The target is a YlxR domain-containing protein from Candidatus Cloacimonadota, and the sequence shown may be one domain of it.

Target sequence: MVNKNSHADHLPERTCVICRKKMEKEALIRFVVLDNEIVFDLQKKIASRGFYVCNNNLCVEKLDKWIRKHKKQ

Starting nanobody (VHH) sequence: QVQLVESGGGLVQAGGSLRLSCAASGFTDDDYTVAWFRRAPGKEREFVAAIFWSIGITYYADSVKGRFTISRDHAKNTVSLQMNSLRPEDTAVYYCAADTIIRYGRRREEYYDYWGQGTRVTVSA

The two are predicted to dock like this:
Amino acid sequence: MVNKNSHADHLPERTCVICRKKMEKEALIRFVVLDNEIVFDLQKKIASRGFYVCNNNLCVEKLDKWIRKHKKQ
Amino acid sequence: QVQLVESGGGLVQAGGSLRLSCAASGFTDDDYTVAWFRRAPGKEREFVAAIFWSIGITYYADSVKGRFTISRDHAKNTVSLQMNSLRPEDTAVYYCAADTIIRYGRRREEYYDYWGQGTRVTVSA
Repeated sequence: MVNKNSHADHLPERTCVICRKKMEKEALIRFVVLDNEIVFDLQKKIASRGFYVCNNNLCVEKLDKWIRKHKKQ
Repeated sequence: QVQLVESGGGLVQAGGSLRLSCAASGFTDDDYTVAWFRRAPGKEREFVAAIFWSIGITYYADSVKGRFTISRDHAKNTVSLQMNSLRPEDTAVYYCAADTIIRYGRRREEYYDYWGQGTRVTVSA
């Protein structure tokens, strides 16, 4: 747990869709699903619903399985 | 302008190793994927491996997993393909390619807008 000296804002947090770990948004890779494809949105500029994944191969390599499950929903 | 130049091709015996290199320049930012494709005589070009330049995430075709390793060197602006345990079936022209829209798991050549001229790898029995 980190105590902050800033006046106003908590840094936004998001959850990795694979491991469910919650961390600062800036520590995760944002991606969107377009035409049933995963597109990494590294500059956070694509105006579609965003999802997040840990920046490591362990979580990223499971995205193929994740998108099949997401597609059925 | 984006330029990709492959090197390191040659003749090697089965079971041997070879290291290919791709010099990449002219990108406007670090948000690109570099991939290796290969074309065997009389066959379609097929995906081999890719690495996301900025974040270092990698992925491989099933046929090369455990034998090939893709890596990047930021200081040299290069992407390398270390090929171990080579087989005659690995004989092909190897192409370096780049995609500036970062798509995970993209194995289709039509997603890659920039291509090198290729380097020939021959694996003899």

The site comprises target residues Ile29, Leu34 and Glu37 through Phe40 in strands, Asn57, Val60 and Glu61 in helical structure, and Leu42, Gln43, Asn55 and Asn56 in loops. Numbering is sequential along each chain and follows no antibody scheme. All mutations are in the nanobody, and each variant is built from and compared with the reference, meaning the best design so far. Every structure and binding outcome here is computed, and none is measured.

## Variant 1

Asp29 to Ser in CDR1 is combined with Ile55 to Asn in CDR2. The starting design cannot be placed reliably on the target, so neither original residue has assignable contacts. The variant comes out behind in the prediction. Its placement is also uncertain, leaving no structural explanation.

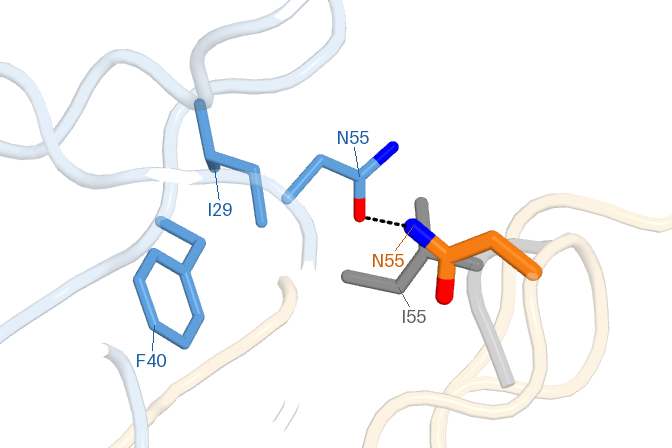
Ile55 to Asn is shown with target Ile29, Phe40 and Asn55, with the old side chain gray, the new one orange and target residues blue. Only one of the repeated predictions is pictured each time, with dashes for its possible hydrogen bonds; the text goes by what most predictions agree on, which may be fewer bonds.

## Variant 2

Arg106 to Lys and Tyr111 to Asn alter two CDR3 residues whose partners are likewise undefined. Predicted binding is essentially unchanged. No dependable binding mode emerges, and the starting design remains the reference.

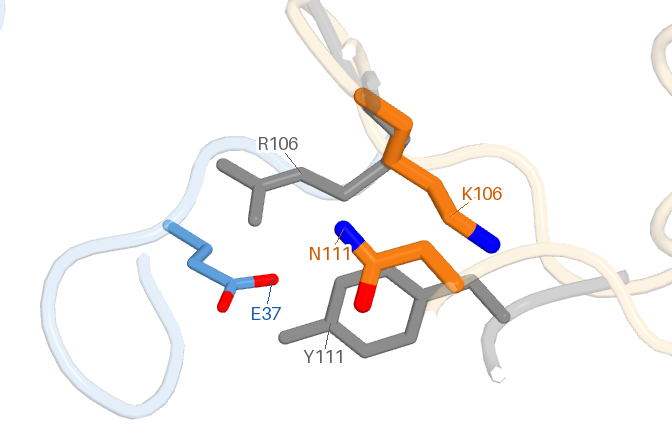
Arg106 to Lys and Tyr111 to Asn are shown with target Glu37.

## Variant 3

Ile101 to Ala shortens a hydrophobic CDR3 side chain, again without known contacts. The mutation is predicted to be tolerated but is not kept. With the complex still unresolved, this says little about the position.

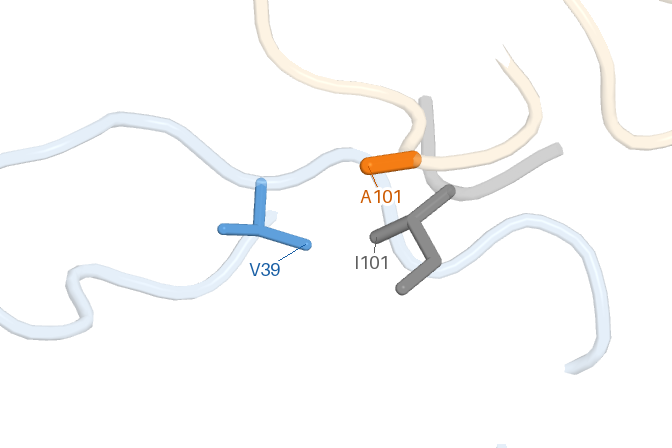
Ile101 to Ala is shown with target Val39.

## Variant 4

Ile102 to Leu moves a methyl branch in a CDR3 residue with no assignable partner. Predicted binding is greatly improved, and this variant becomes the reference.

The nanobody now has a defined position, with Leu102 lying against target Phe40 and Leu42 and forming a main-chain hydrogen bond with the Phe40 backbone. Leucine branches farther from the backbone than isoleucine, which may let the chains approach while its tip fills the hydrophobic surface.

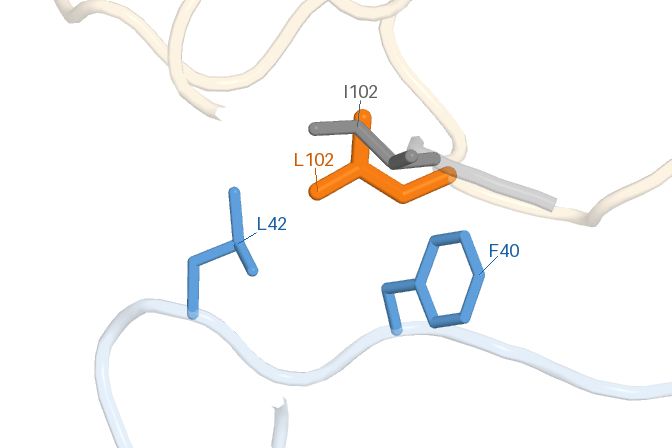
Ile102 to Leu is shown with target Phe40 and Leu42.

## Variant 5

Arg106 to Lys, now alone, replaces a CDR3 residue that forms a salt bridge with target Glu37. Predicted binding is about the same, and arginine is retained. Lys106 has no persistent target contact, and binder Arg103 stops packing against Glu37. This particular salt bridge therefore appears dispensable, at least while position 106 stays positive.

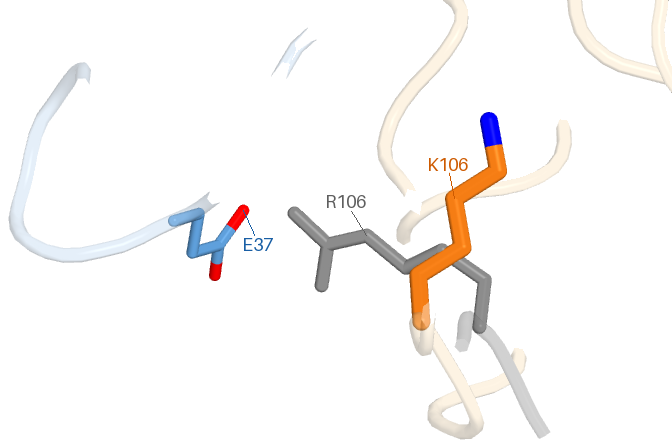
Arg106 to Lys is shown with target Glu37.

## Variant 6

Asp31 to Ser in CDR1 accompanies Arg106 to Tyr. Asp31 rests against target Gln43 and hydrogen-bonds to it, while Arg106 pairs with target Glu37. The combination is predicted to be damaging.

Ser31 only grazes target Leu42 and Gln43, Tyr106 scarcely reaches target Glu61, and several CDR2 contacts rearrange. Losing either polar interaction could contribute.

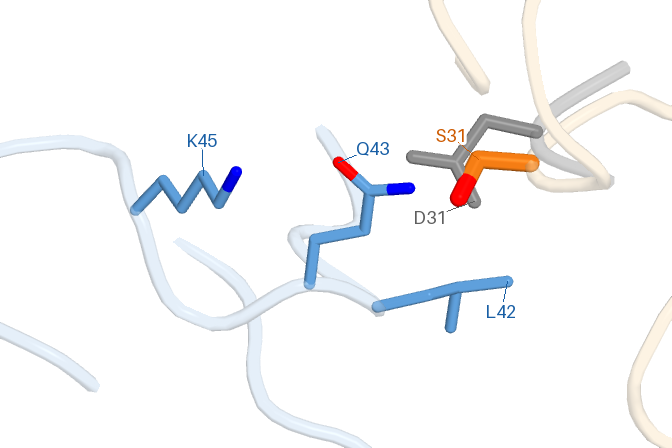
Asp31 to Ser is shown with target Leu42, Gln43 and Lys45.

## Variant 7

Phe52 to Tyr in CDR2 is paired with Arg107 to Lys in CDR3. Phe52 lies against target Phe40, whereas Arg107 has no lasting partner on the target. Predicted binding is reduced.

Tyr52 still meets Phe40, and binder Tyr104 gains hydrogen bonds to the backbone of target Val60 and Glu61. However, binder Ile57 and Arg103 lose their packing against target Ile29 and Glu37, respectively. The added hydroxyl may disturb a hydrophobic region, although its effect is not isolated.

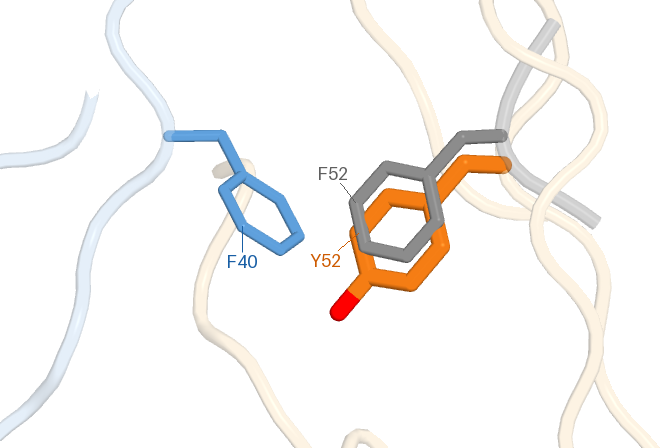
Phe52 to Tyr is shown with target Phe40.

## Variant 8

Arg106 to Tyr alone replaces the salt-bridge partner of target Glu37 with a neutral ring. The variant comes out far behind in the prediction.

Tyr106 makes no stable target contact, binder Arg103 loses its own salt bridge to Glu37, and binder Ile55 leaves target Phe40. Since lysine is tolerated, lost charge or ring bulk is a plausible cause. The contacts do not explain why the penalty is smaller alongside Asp31 to Ser.

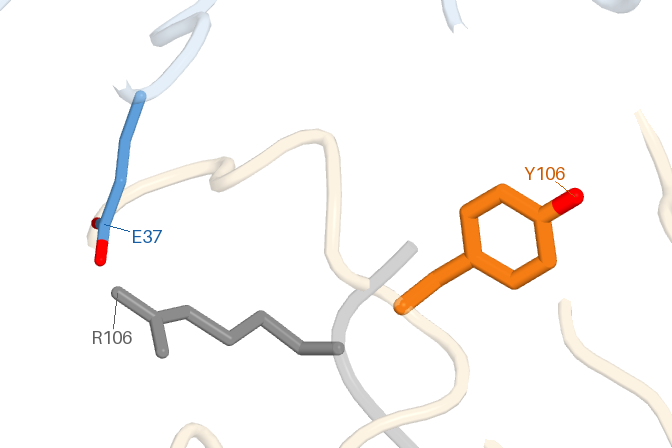
Arg106 to Tyr is shown with target Glu37.

## Variant 9

Ile55 to Leu is combined with Arg103 to Leu in CDR3. Ile55 covers target Ile29, Phe40 and Leu42, while Arg103 lies along target Glu37 and Val39 and forms a salt bridge with the former. Predicted binding is sharply reduced, and the nanobody can no longer be placed reliably. Altered hydrophobic shape, lost charge or both could be responsible.

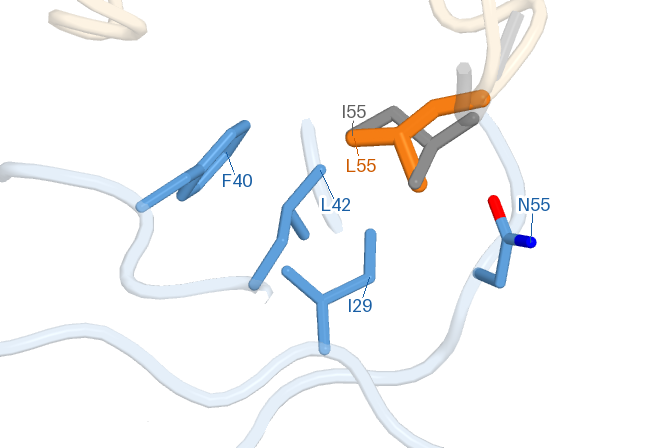
Ile55 to Leu is shown with target Ile29, Phe40, Leu42 and Asn55.

## Variant 10

Leu102 to Tyr enlarges the residue that touches target Phe40 and Leu42 and bonds to the Phe40 backbone. The mutation is predicted to be severely damaging, and no credible binding mode remains. The ring is probably too large for a position where the two backbones meet.

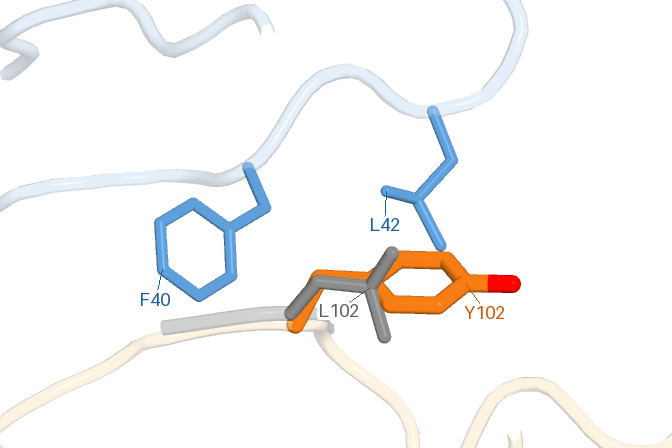
Leu102 to Tyr is shown with target Phe40 and Leu42.

## Variant 11

Thr58 to Tyr in CDR2 accompanies Arg103 to Leu. Thr58 makes both backbone and side-chain hydrogen bonds to target Asn57, and Arg103 contacts target Val39 and pairs with Glu37. The variant comes out ahead in the prediction, and both mutations enter the reference.

Tyr58 keeps the backbone bond and trades the other for packing against Asn57. Leu103 touches Glu37 without the salt bridge or the Val39 contact. The ring's broader surface may outweigh those losses, though this comparison cannot separate the mutations.

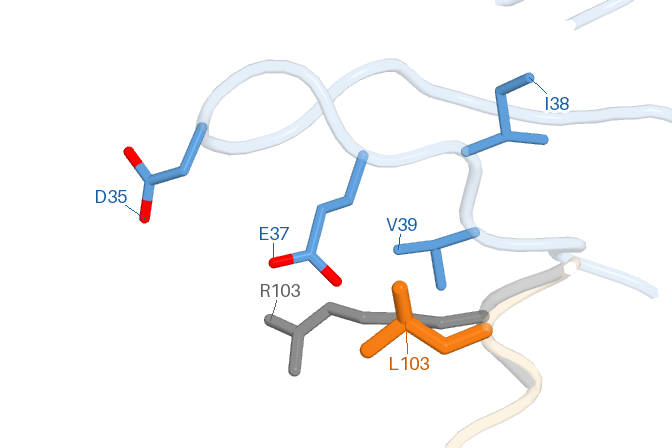
Arg103 to Leu is shown with target Asp35, Glu37, Ile38 and Val39.

## Variant 12

Ser54 to Val in CDR2 is paired with Tyr104 to His in CDR3. Ser54 just brushes target Leu42. Tyr104 shares a backbone hydrogen bond with target Ile38 and sits against Ile38, Phe40 and Val60. Predicted binding is greatly reduced.

Val54 now packs against Leu42, and His104 keeps the tyrosine's partners while adding target Leu63 and a hydrogen bond to Asp64. Binder Ile55, however, loses Phe40. Valine may displace its neighbor, or histidine may be too polar for this surface.

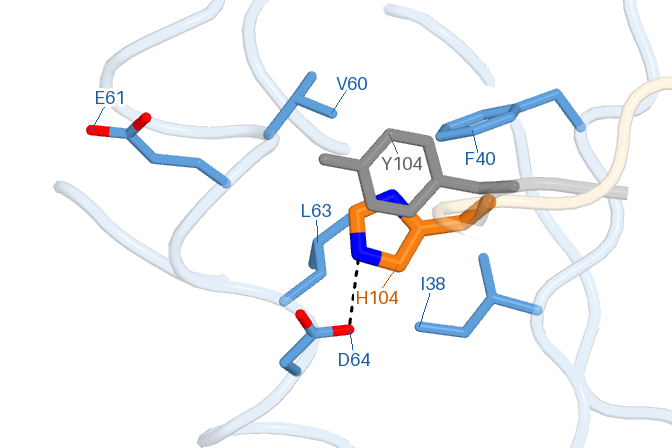
Tyr104 to His is shown with target Ile38, Phe40, Val60, Glu61, Leu63 and Asp64.

## Variant 13

Tyr58 to Thr removes the ring lying against target Asn57 while leaving binder Leu103 in place. The variant falls far behind in the prediction.

Thr58 keeps the backbone hydrogen bond and recovers its side-chain bond to Asn57, but the packing is gone. This isolates the value of Tyr58 in this background and suggests that covering Asn57 matters more than an additional hydrogen bond.

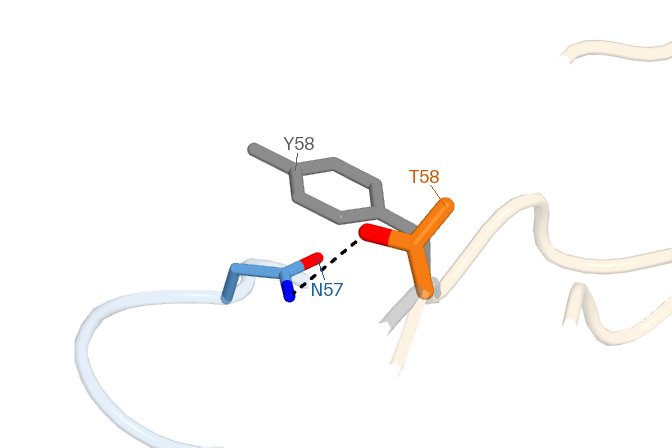
Tyr58 to Thr is shown with target Asn57.

## Variant 14

Asp29 to Gln is combined with Tyr58 to Asn. Asp29 hydrogen-bonds to target Gln43, and Tyr58 rests on target Asn57. The pair is predicted to be damaging.

Gln29 has no consistent partner, and Asn58, like threonine, bonds to Asn57 without packing against it. Binder Ile57 also exchanges target Asn57 for Asn55. The result fits a preference for a ring at position 58, although the lost Gln43 bond may contribute.

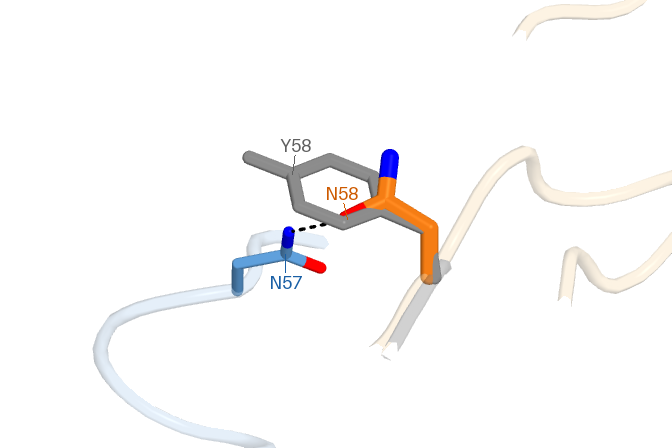
Tyr58 to Asn is shown with target Asn57.

## Variant 15

Tyr58 to Gln substitutes a flexible amide for the ring on target Asn57. Predicted binding is strongly reduced, and the nanobody's placement becomes uncertain. Glutamine presumably cannot supply the rigid, flat surface of an aromatic side chain.

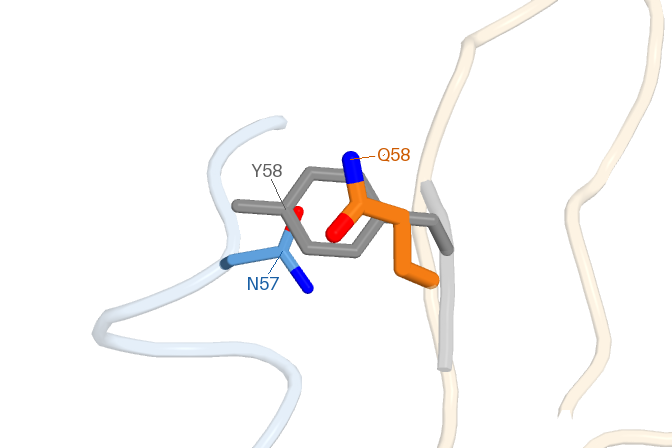
Tyr58 to Gln is shown with target Asn57.

## Variant 16

Ile57 to Phe in CDR2 accompanies Leu103 to Arg. Ile57 nestles among target Ile29, Asn56, Asn57 and Val60, and Leu103 touches target Glu37. The variant comes out far behind in the prediction.

Phe57 retains Ile29 and Val60 but swaps its other partners for target Phe40 and Asn55. Arg103 restores its salt bridge, while binder Asp31 loses its hydrogen bond to target Gln43. The larger residue at position 57 may shift the interface, but neither mutation is tested alone.

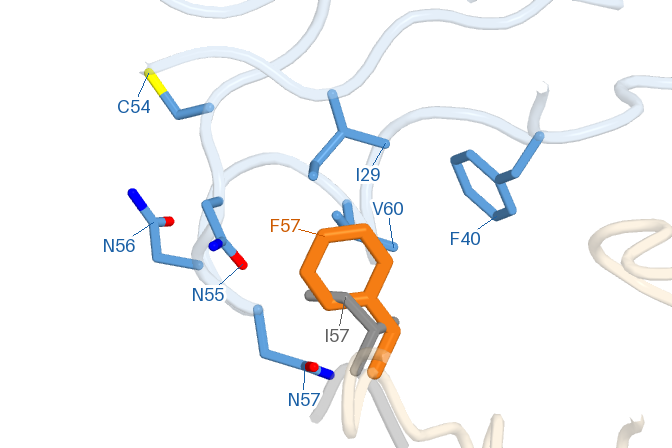
Ile57 to Phe is shown with target Ile29, Phe40, Cys54 through Asn57, and Val60.

## Variant 17

Ile57 to Leu is paired with Leu102 to Trp. Ile57 contacts target Ile29, Asn56, Asn57 and Val60, while Leu102 contacts target Phe40 and Leu42. The combination is predicted to be highly damaging, with no trustworthy arrangement of the complex. Crowding by tryptophan would agree with the tyrosine result at position 102, while the contribution of Leu57 is unknown.

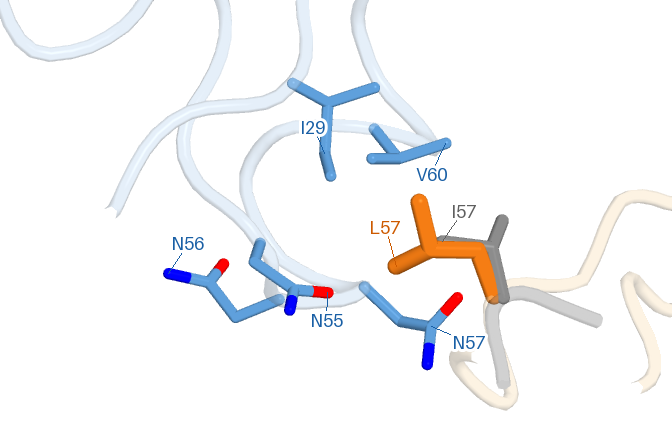
Ile57 to Leu is shown with target Ile29, Asn55, Asn56, Asn57 and Val60.

## Variant 18

Tyr58 to His and Leu103 to Tyr change the residues lying against target Asn57 and Glu37, respectively. The pair is predicted to be advantageous, and both mutations are carried forward.

His58 preserves the backbone hydrogen bond and the packing at Asn57. Tyr103 spans Glu37 and target Val39, recovering a contact that leucine lacks. Wider coverage of this strand is a plausible reason, although the gain cannot be assigned to either mutation alone.

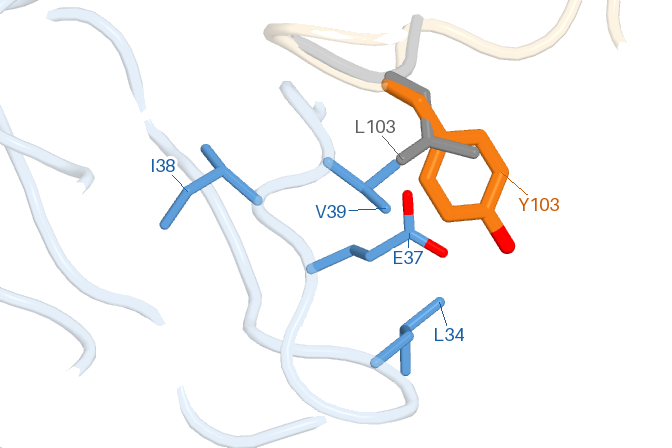
Leu103 to Tyr is shown with target Leu34, Glu37, Ile38 and Val39.

## Variant 19

Leu102 to Val and Tyr104 to Phe alter the residues whose backbones pair with target Phe40 and Ile38, and whose side chains flank Phe40. Predicted binding is greatly reduced, and no reliable placement is found.

Valine branches next to the backbone, like the original isoleucine, and may fit poorly for the same reason. A cost from removing the Tyr104 hydroxyl cannot be excluded.

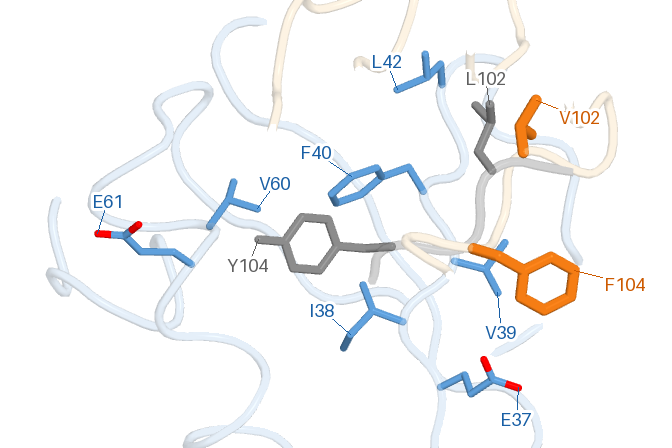
Leu102 to Val and Tyr104 to Phe, laid onto the earlier design's pose, are shown with target Glu37 through Phe40, Leu42, Val60 and Glu61.

## Final design and site preferences

Variant 18 is the best design overall, far ahead of the start in the prediction and with a confidently modelled interface. Its net mutations are Thr58 to His, Ile102 to Leu and Arg103 to Tyr.

Final sequence: QVQLVESGGGLVQAGGSLRLSCAASGFTDDDYTVAWFRRAPGKEREFVAAIFWSIGIHYYADSVKGRFTISRDHAKNTVSLQMNSLRPEDTAVYYCAADTILYYGRRREEYYDYWGQGTRVTVSA

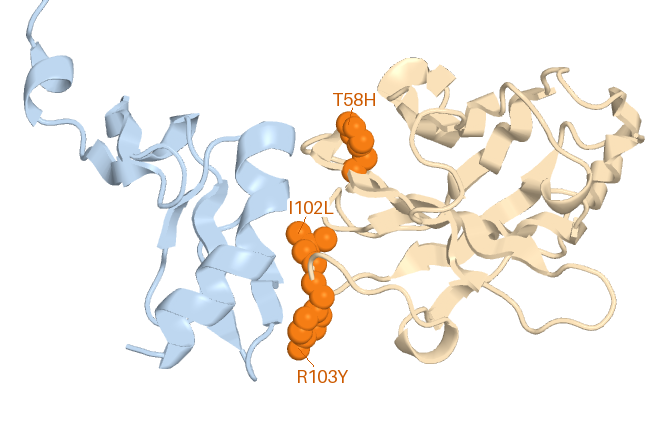
The whole final complex is shown with the target pale blue, the binder pale orange and side chains that differ from the start as orange spheres.

The predictions favor a binder whose CDR3 pairs its backbone with target Ile38 and Phe40 while hydrophobic side chains surround Phe40. Leucine at binder position 102 is the clearest preference, joined by Tyr104, Phe52 and Ile55, with Ile57 extending the packing across target Ile29 and Val60. Those four residues are changed only in pairs of mutations, so their individual requirements are less certain.

Around this core, the predictions favor a tyrosine or histidine ring at binder position 58 against target Asn57, and a positive residue at 106 near target Glu37. Tyrosine at 103 suits target Glu37 and Val39 when accompanied by His58, and binder Asp31 supplies a hydrogen bond to target Gln43. The changes to avoid, as modelled, are beta-branched or large aromatic residues at 102, threonine or amides at 58, and tyrosine at 106.